The target is a DUF3139 domain-containing protein from Bacillota, possibly a single domain of it. A nanobody is modelled against a site made of a helical face, the loop that follows it, and the C-terminal tail.

Target sequence: MKAKKKRRLLLLIAILAILAYQYPVQKFLASKKFEAYLTAQGVSREQIESEEMIKDWKQGGYLVIVIFQDDPNYKYYYHYGLWTHHRGENLKFHQMSLEIIDIQKSMVLDEPYEGKCKYPPISE

Starting nanobody: EVQLVESGGGLVQPGRSLTLSCAASGFTEGIQFMGWYRQAPGKQRELVAAILGGRTIYADSVKGRFTISRDNAKNSIYLQMNSLRPEDTALYYCAAVNIRILTLYWGQGTQVTVSS

Modelled complex:
Amino acid sequence: MKAKKKRRLLLLIAILAILAYQYPVQKFLASKKFEAYLTAQGVSREQIESEEMIKDWKQGGYLVIVIFQDDPNYKYYYHYGLWTHHRGENLKFHQMSLEIIDIQKSMVLDEPYEGKCKYPPISE
Amino acid sequence: EVQLVESGGGLVQPGRSLTLSCAASGFTEGIQFMGWYRQAPGKQRELVAAILGGRTIYADSVKGRFTISRDNAKNSIYLQMNSLRPEDTALYYCAAVNIRILTLYWGQGTQVTVSS
Repeated sequence: MKAKKKRRLLLLIAILAILAYQYPVQKFLASKKFEAYLTAQGVSREQIESEEMIKDWKQGGYLVIVIFQDDPNYKYYYHYGLWTHHRGENLKFHQMSLEIIDIQKSMVLDEPYEGKCKYPPISE
Repeated sequence: EVQLVESGGGLVQPGRSLTLSCAASGFTEGIQFMGWYRQAPGKQRELVAAILGGRTIYADSVKGRFTISRDNAKNSIYLQMNSLRPEDTALYYCAAVNIRILTLYWGQGTQVTVSS
């Protein structure tokens, strides 16, 4: 086997191994932050009607999409980013944010959340 | 780091009472959720009772029998379990969430067995 061809194969294998390792690690971290976020919201896992975790190719990281049995009019979008930067904010590590969409109105739910959704975003 | 230490488990007869304690130590600033979960053999871990900020949460199966309370000075929560039933037999875990860093902490668990 020519040395140049063997080097290209080894580089390809190394790249694939890095990608395979990075995606399980990111997914694991996202699931841990999601579990902590749900817990802080006071959610029982039994109330989750549907849960879908997808890779967010546009913004990076992972998106967890949830519908709750006891809050079926709203769709909950939990976004986990390993490295995030928003205009006017510092670069953040291991952040999870929540966006809630009113299914019937197809609109992002804004403050105040009182009397609207059952599981508002956590705040201090 | 945060450590959770449970105590108060044991063997009791049906209809009797038991009090569980959970003390949090270490960096506890930002912990707003503390609660109790339980897991019986062959079953999934389920929420029993929790304090979230100033609000209390109870599973339907324990409402009216169990009472959760918090002592902020001691960073501790307590679960008063009255009218215990054999169905309450489980390993009880303390859980806490630091909302500033979104980190969930678990205790080691304390066994509660309700049997004649």

All structures and outcomes here come from computation and remain untested by experiment. Numbering is sequential along each chain, not by an antibody scheme. Each trial modifies the working design, the best so far, and its substitutions carry forward only if they improve on it.

## Trial 1: Three loops

What happens with Q32K in CDR1, G53N in CDR2 and I99L in CDR3?

Prediction: They are tolerated, with no clear gain, and are not kept. Binder position 32 loses its faint contact with target S123 and E124, while N53 just reaches S123. Binder I99 packs against target I122 and E124, whereas leucine only brushes that area.

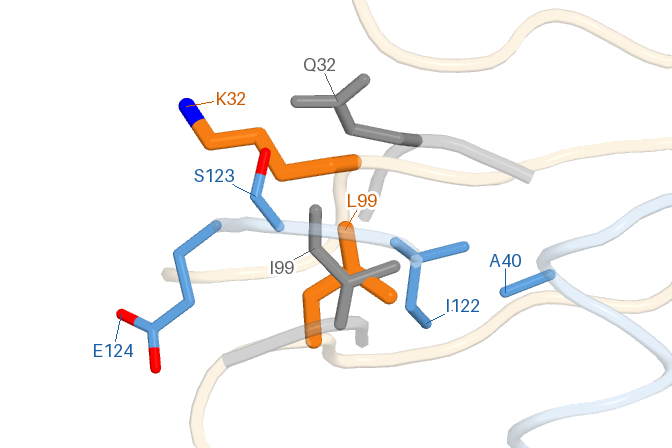
I99L and Q32K, with old side chains gray and new ones orange, beside target A40, I122, S123 and E124 in blue. Each close-up shows one of several predicted models, with close polar atoms joined by dashes; the text goes by what most predictions agree on, which may be fewer bonds.

## Trial 2: CDR3 neighbours

How do L102Y and T103V fare?

Prediction: The pair is severely damaging, leaving no reliable pose. Binder L102 nestles against target K33, A36, Y37 and M96, while T103 only grazes the helix. Tyrosine may be too large and polar for this mostly nonpolar patch.

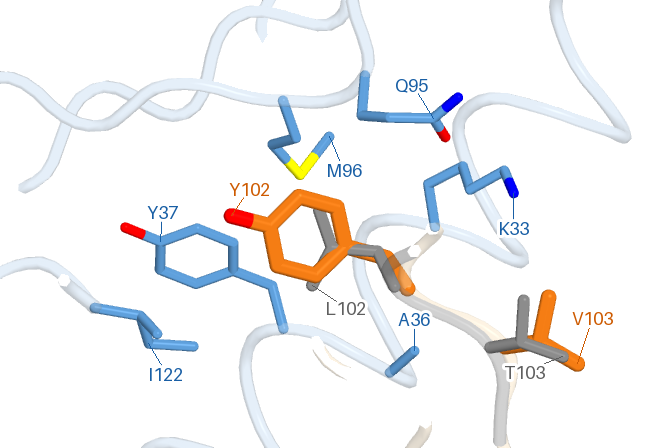
L102Y and T103V near target K33, A36, Y37 and M96.

## Trial 3: Histidine and tyrosine

What if L102Y comes with F33H in CDR1?

Prediction: This is also highly damaging, and the binder's placement becomes uncertain. Binder F33 ordinarily covers target T39 and A40. Histidine is more polar, so two hydrophobic contacts may suffer at once.

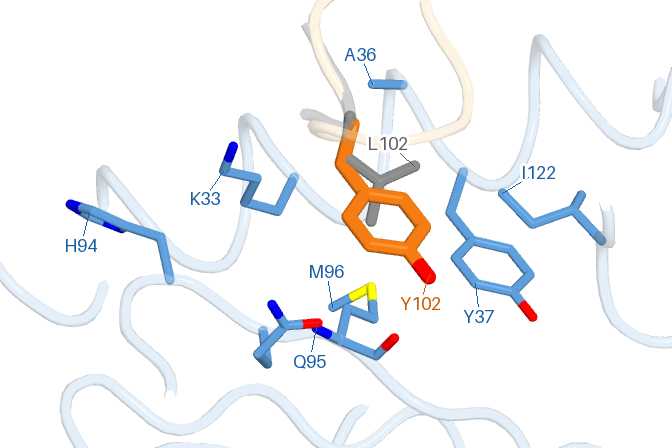
L102Y, overlaid on the earlier pose, beside target K33, A36, Y37 and M96.

## Trial 4: Rings and branching

What follows from F33W, L52Y and L102I?

Prediction: The set is severely damaging, and no credible complex emerges. Binder F33 and L52 both rest on target A40, where larger rings might crowd each other. Isoleucine branches closer to the backbone than leucine, possibly spoiling the fit at binder position 102.

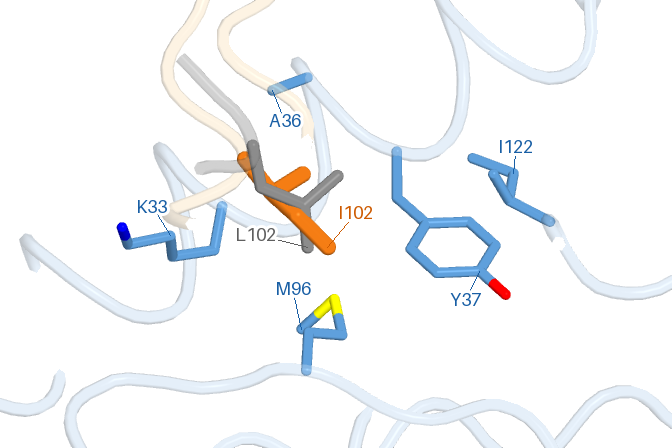
L102I beside target K33, A36, Y37 and M96.

## Trial 5: Positions 57 and 103

How does the design respond to I57K and T103F?

Prediction: The pair is advantageous and enters the working design. In CDR2, I57 only skims target G42, but K57 hydrogen-bonds to the backbone of target Q41. A donor plausibly suits this helix end, where carbonyls are often exposed. Binder F103, like threonine, grazes target K33 and A36.

Framework residues Y37 and Q44 gain hydrogen bonds to the target backbone at T39 and E46, respectively, while binder V97 loses its packing against target A36.

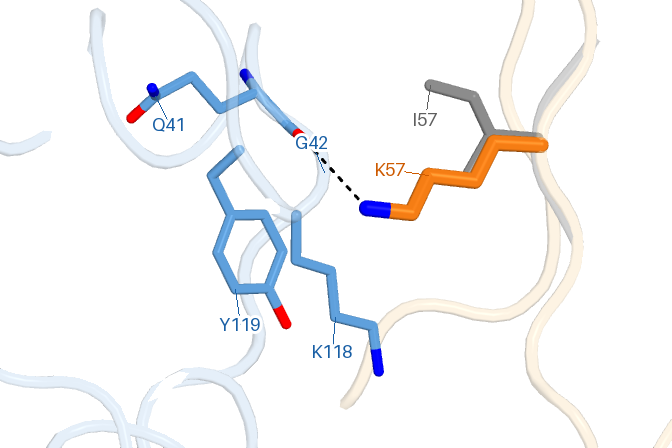
I57K near target Q41 and G42, with the old binder overlaid on the new pose.

## Trial 6: Two aromatics

What do F33W and I99F do?

Prediction: They are strongly damaging, with no dependable pose. Binder F33 sits on target T39 and A40, and I99 on the tail's I122 and E124. Enlarging both may overfill the space between helix and tail.

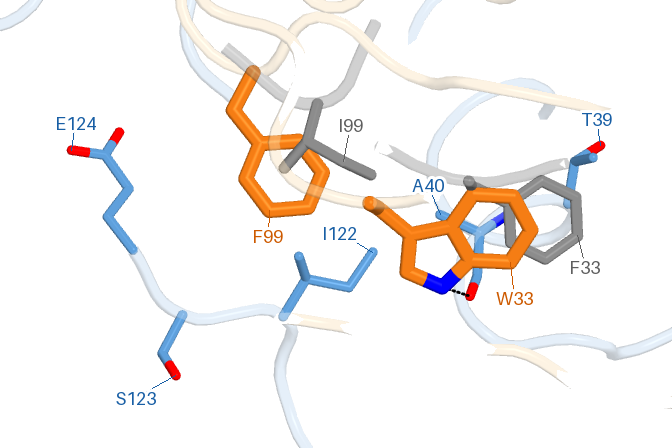
I99F and F33W near target T39, A40, I122 and E124.

## Trial 7: Serine and tryptophan

Where do I99S and F103W lead?

Prediction: The combination is severely damaging, and the binder cannot be placed reliably. Small, polar serine probably gives up I99's packing against target I122 and E124, though the larger ring at binder position 103 could also contribute.

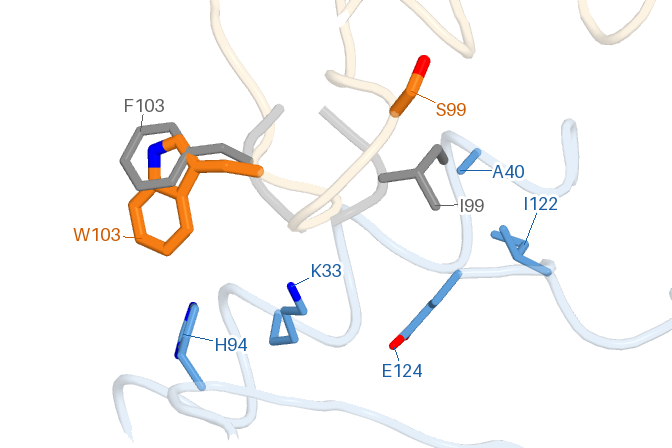
I99S and F103W near target K33, I122 and E124.

## Trial 8: Two charges

What is the effect of K57E and L102K?

Prediction: Together they are highly damaging, leaving the pose unresolved. Glutamate cannot donate lysine's hydrogen bond to the backbone of target Q41. Binder K102 would also bring a charge against target A36, Y37 and M96, which is probably costly.

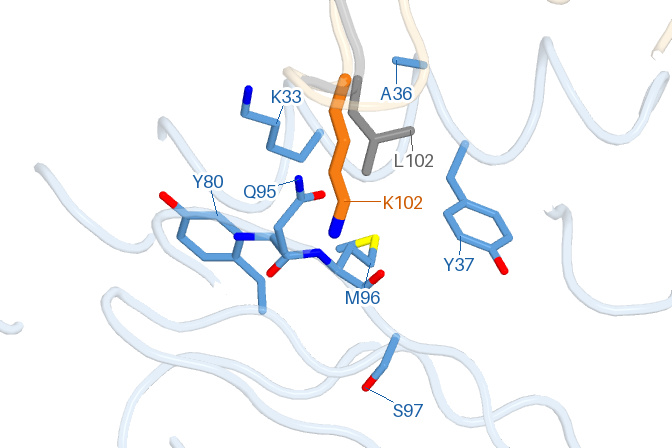
L102K, overlaid on the earlier pose, near target K33, A36, Y37 and M96.

## Trial 9: Positions 55 and 102

How does R55A fare alongside L102Y?

Prediction: The result is severely damaging, with no trustworthy complex. Binder R55 has no stable target contact to lose, so suspicion falls on replacing L102, which lies against target A36, Y37 and M96.

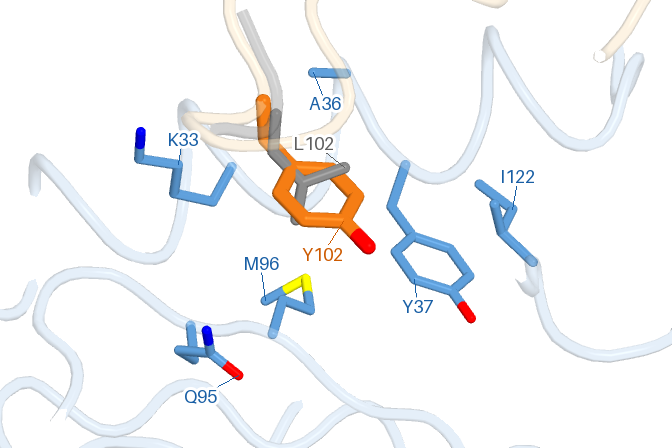
L102Y beside target K33, A36, Y37 and M96.

## Trial 10: Leucine isomers

What comes of L102I and L104I?

Prediction: They are strongly damaging, and no clear pose remains. Both leucines lie along the target helix, with binder L104 against E35, A36 and T39. Size and hydrophobicity hardly change, which suggests that shape matters.

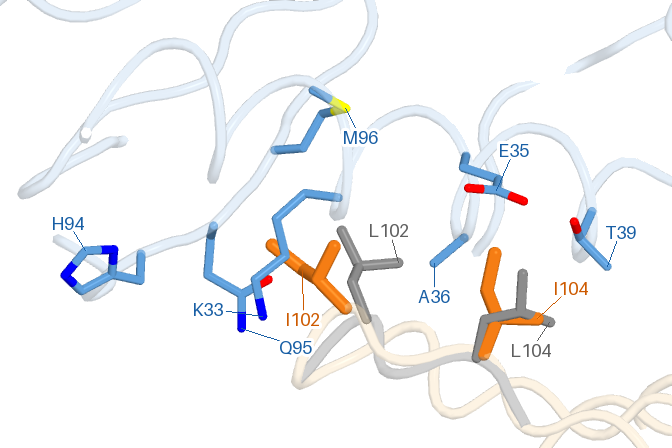
L102I and L104I, overlaid on the earlier pose, near target E35, A36, T39 and M96.

## Trial 11: CDR1 neighbours

What happens with Q32L and F33V?

Prediction: This pair is severely damaging, leaving the docking uncertain. In the working design, binder Q32 rests against target E124, and F33 against T39 and A40. Leucine may suit the acidic terminus poorly, and valine may be too short to replace the ring.

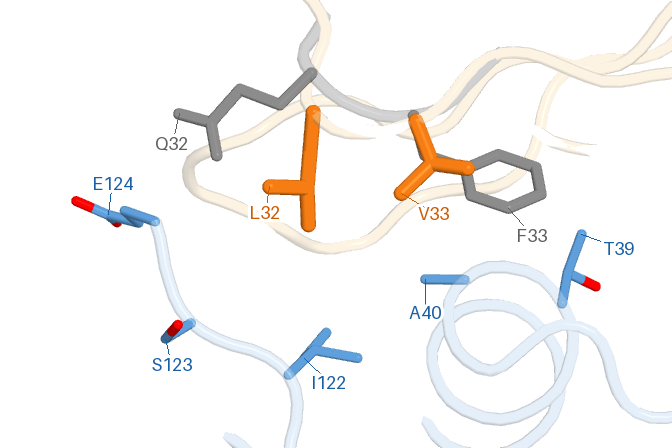
F33V and Q32L, overlaid on the earlier pose, near target T39, A40 and E124.

## Trial 12: Positions 52 and 103

How do L52F and F103W affect the design?

Prediction: They are advantageous, and both are kept. Where binder F103 only grazes the helix, W103 packs against target L29, K32 and K33, plausibly using the lysines' nonpolar stems. Binder position 52 still just brushes target A40.

Binder V97 regains target A36, although framework Y37 and Q44 lose their hydrogen bonds. Tryptophan's fit here points to I99S as the likelier problem in trial 7.

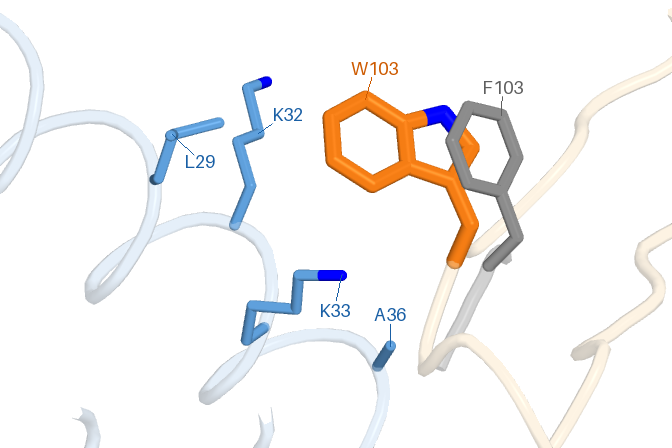
F103W beside target L29, K32, K33 and A36.

## Trial 13: Across the CDRs

What results from E29P, F52K and I99L?

Prediction: The trio is damaging. Binder position 29 has no lasting target contact either way, and K52 trades a light touch on target A40 for faint ones on I122 and S123. Binder L99 loosens the tail packing, but is tolerated in trial 1, so the lysine or proline may be responsible.

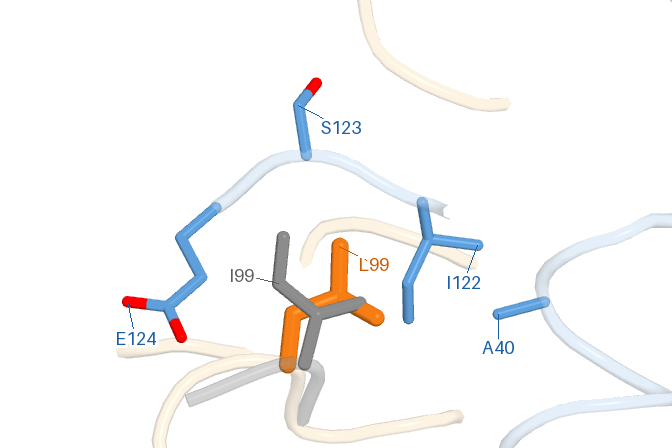
I99L near target A40, I122, S123 and E124.

## Trial 14: CDR2 and position 103

What do F52L, G53Y and W103D bring?

Prediction: The set is advantageous and becomes the working design. Binder Y53 packs against target S123 and E124, where glycine has no stable contact. Binder D103 exchanges tryptophan's packing for a salt bridge with target K33, and the restored L52 lightly touches target A40 and I122.

The pose shifts, and the framework Y37 and Q44 hydrogen bonds return. Binder K57 loses a hydrogen bond to target G42, V97 its packing on A36, and I99 its packing on E124. Charge pairing and tail coverage may outweigh these losses, though no substitution is tested alone.

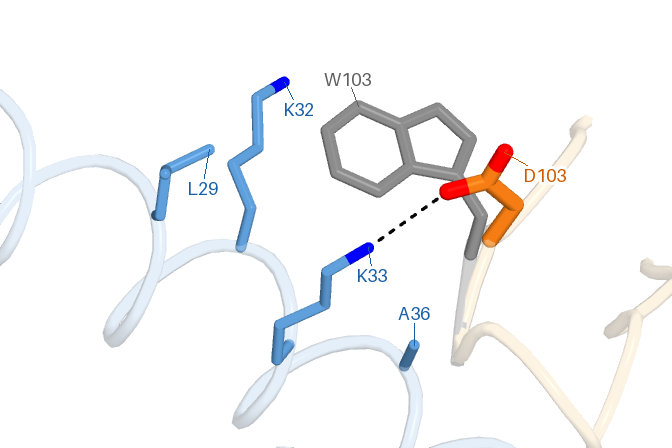
W103D beside target L29, K32, K33 and A36.

## Trial 15: Leucine and phenylalanine

How do R55L and L102F fare?

Prediction: They prove damaging. Binder R55 now hydrogen-bonds to the backbone of target S123 and E124, which leucine's side chain cannot do. Binder F102 keeps target A36 and Y37 and reaches I122, but loses K33 and M96. Either change could explain the decline.

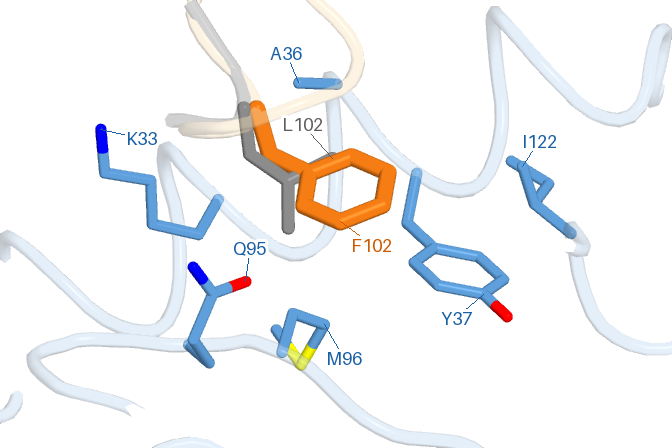
L102F near target A36, Y37, M96 and I122.

## Trial 16: Three charged positions

What follows from K57G, R100K and D103R?

Prediction: The combination is severely damaging, with no convincing pose. Glycine removes the side chain that bonds to target Q41, and binder R103 probably repels target K33. Binder R100 has no persistent contact by now, so its replacement may matter less.

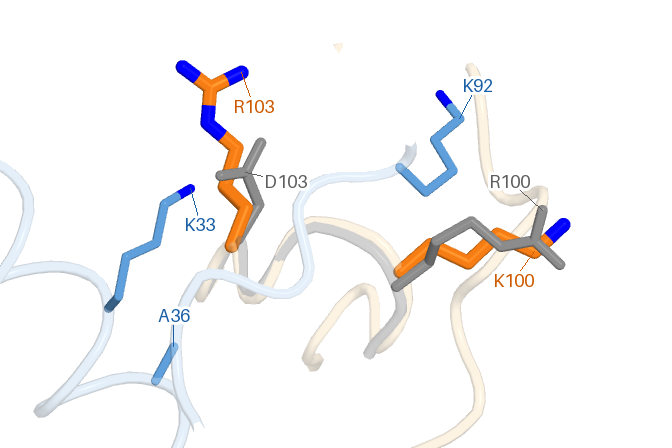
D103R and R100K, overlaid on the earlier pose, near target K33, A36 and K92.

## Trial 17: Positions 52 and 104

What is the effect of L52I and L104F?

Prediction: These are highly damaging, and the complex cannot be modelled reliably. Binder L52 makes only light contact, whereas L104 fits against target E35, A36 and T39. A rigid ring may be too bulky there.

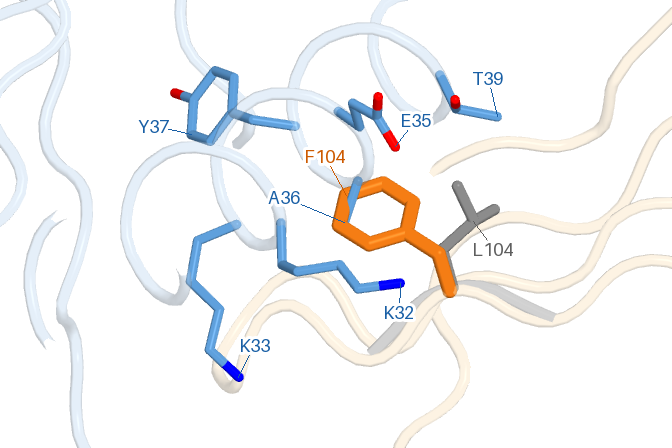
L104F, overlaid on the earlier pose, beside target E35, A36 and T39.

## What the target wants

The best design comes from trial 14. It differs from the start by G53Y, I57K and T103D, and is predicted to be far better, with a confidently modelled interface.

Final nanobody: EVQLVESGGGLVQPGRSLTLSCAASGFTEGIQFMGWYRQAPGKQRELVAAILYGRTKYADSVKGRFTISRDNAKNSIYLQMNSLRPEDTALYYCAAVNIRILDLYWGQGTQVTVSS

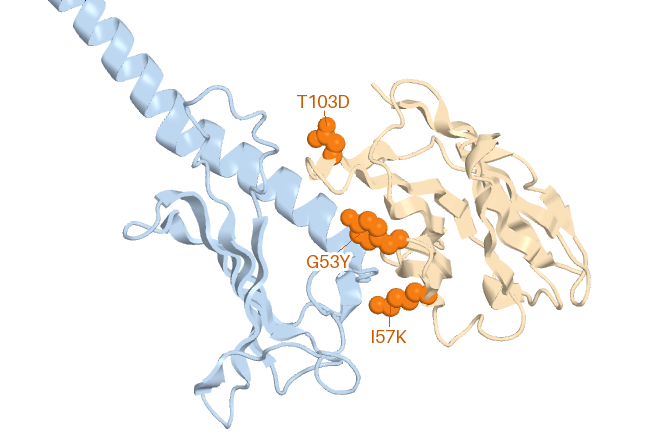
The final complex, with the target pale blue, the binder pale orange and side chains that differ from the start as orange spheres.

The predictions favor a closely fitted hydrophobic centre: binder F33 and V97 over target T39 and A40, L102 against K33, A36, Y37 and M96, and L104 against E35, A36 and T39. At the target's tail, they favor binder I99 on I122, with aromatic Y53 and hydrogen-bonding R55 at S123 and E124.

Around this centre, they favor an acid at binder position 103 facing target K33, and a donor such as K57 for the backbone of target Q41. Framework Y37, Q44 and L47 add hydrogen bonds to target T39, E46 and S44, respectively.

They disfavor replacing binder F33, L102 or L104, even with similar residues, putting serine or phenylalanine at 99, or placing a positive charge at 103. Because the substitutions always come in groups, these preferences for individual positions remain inferences.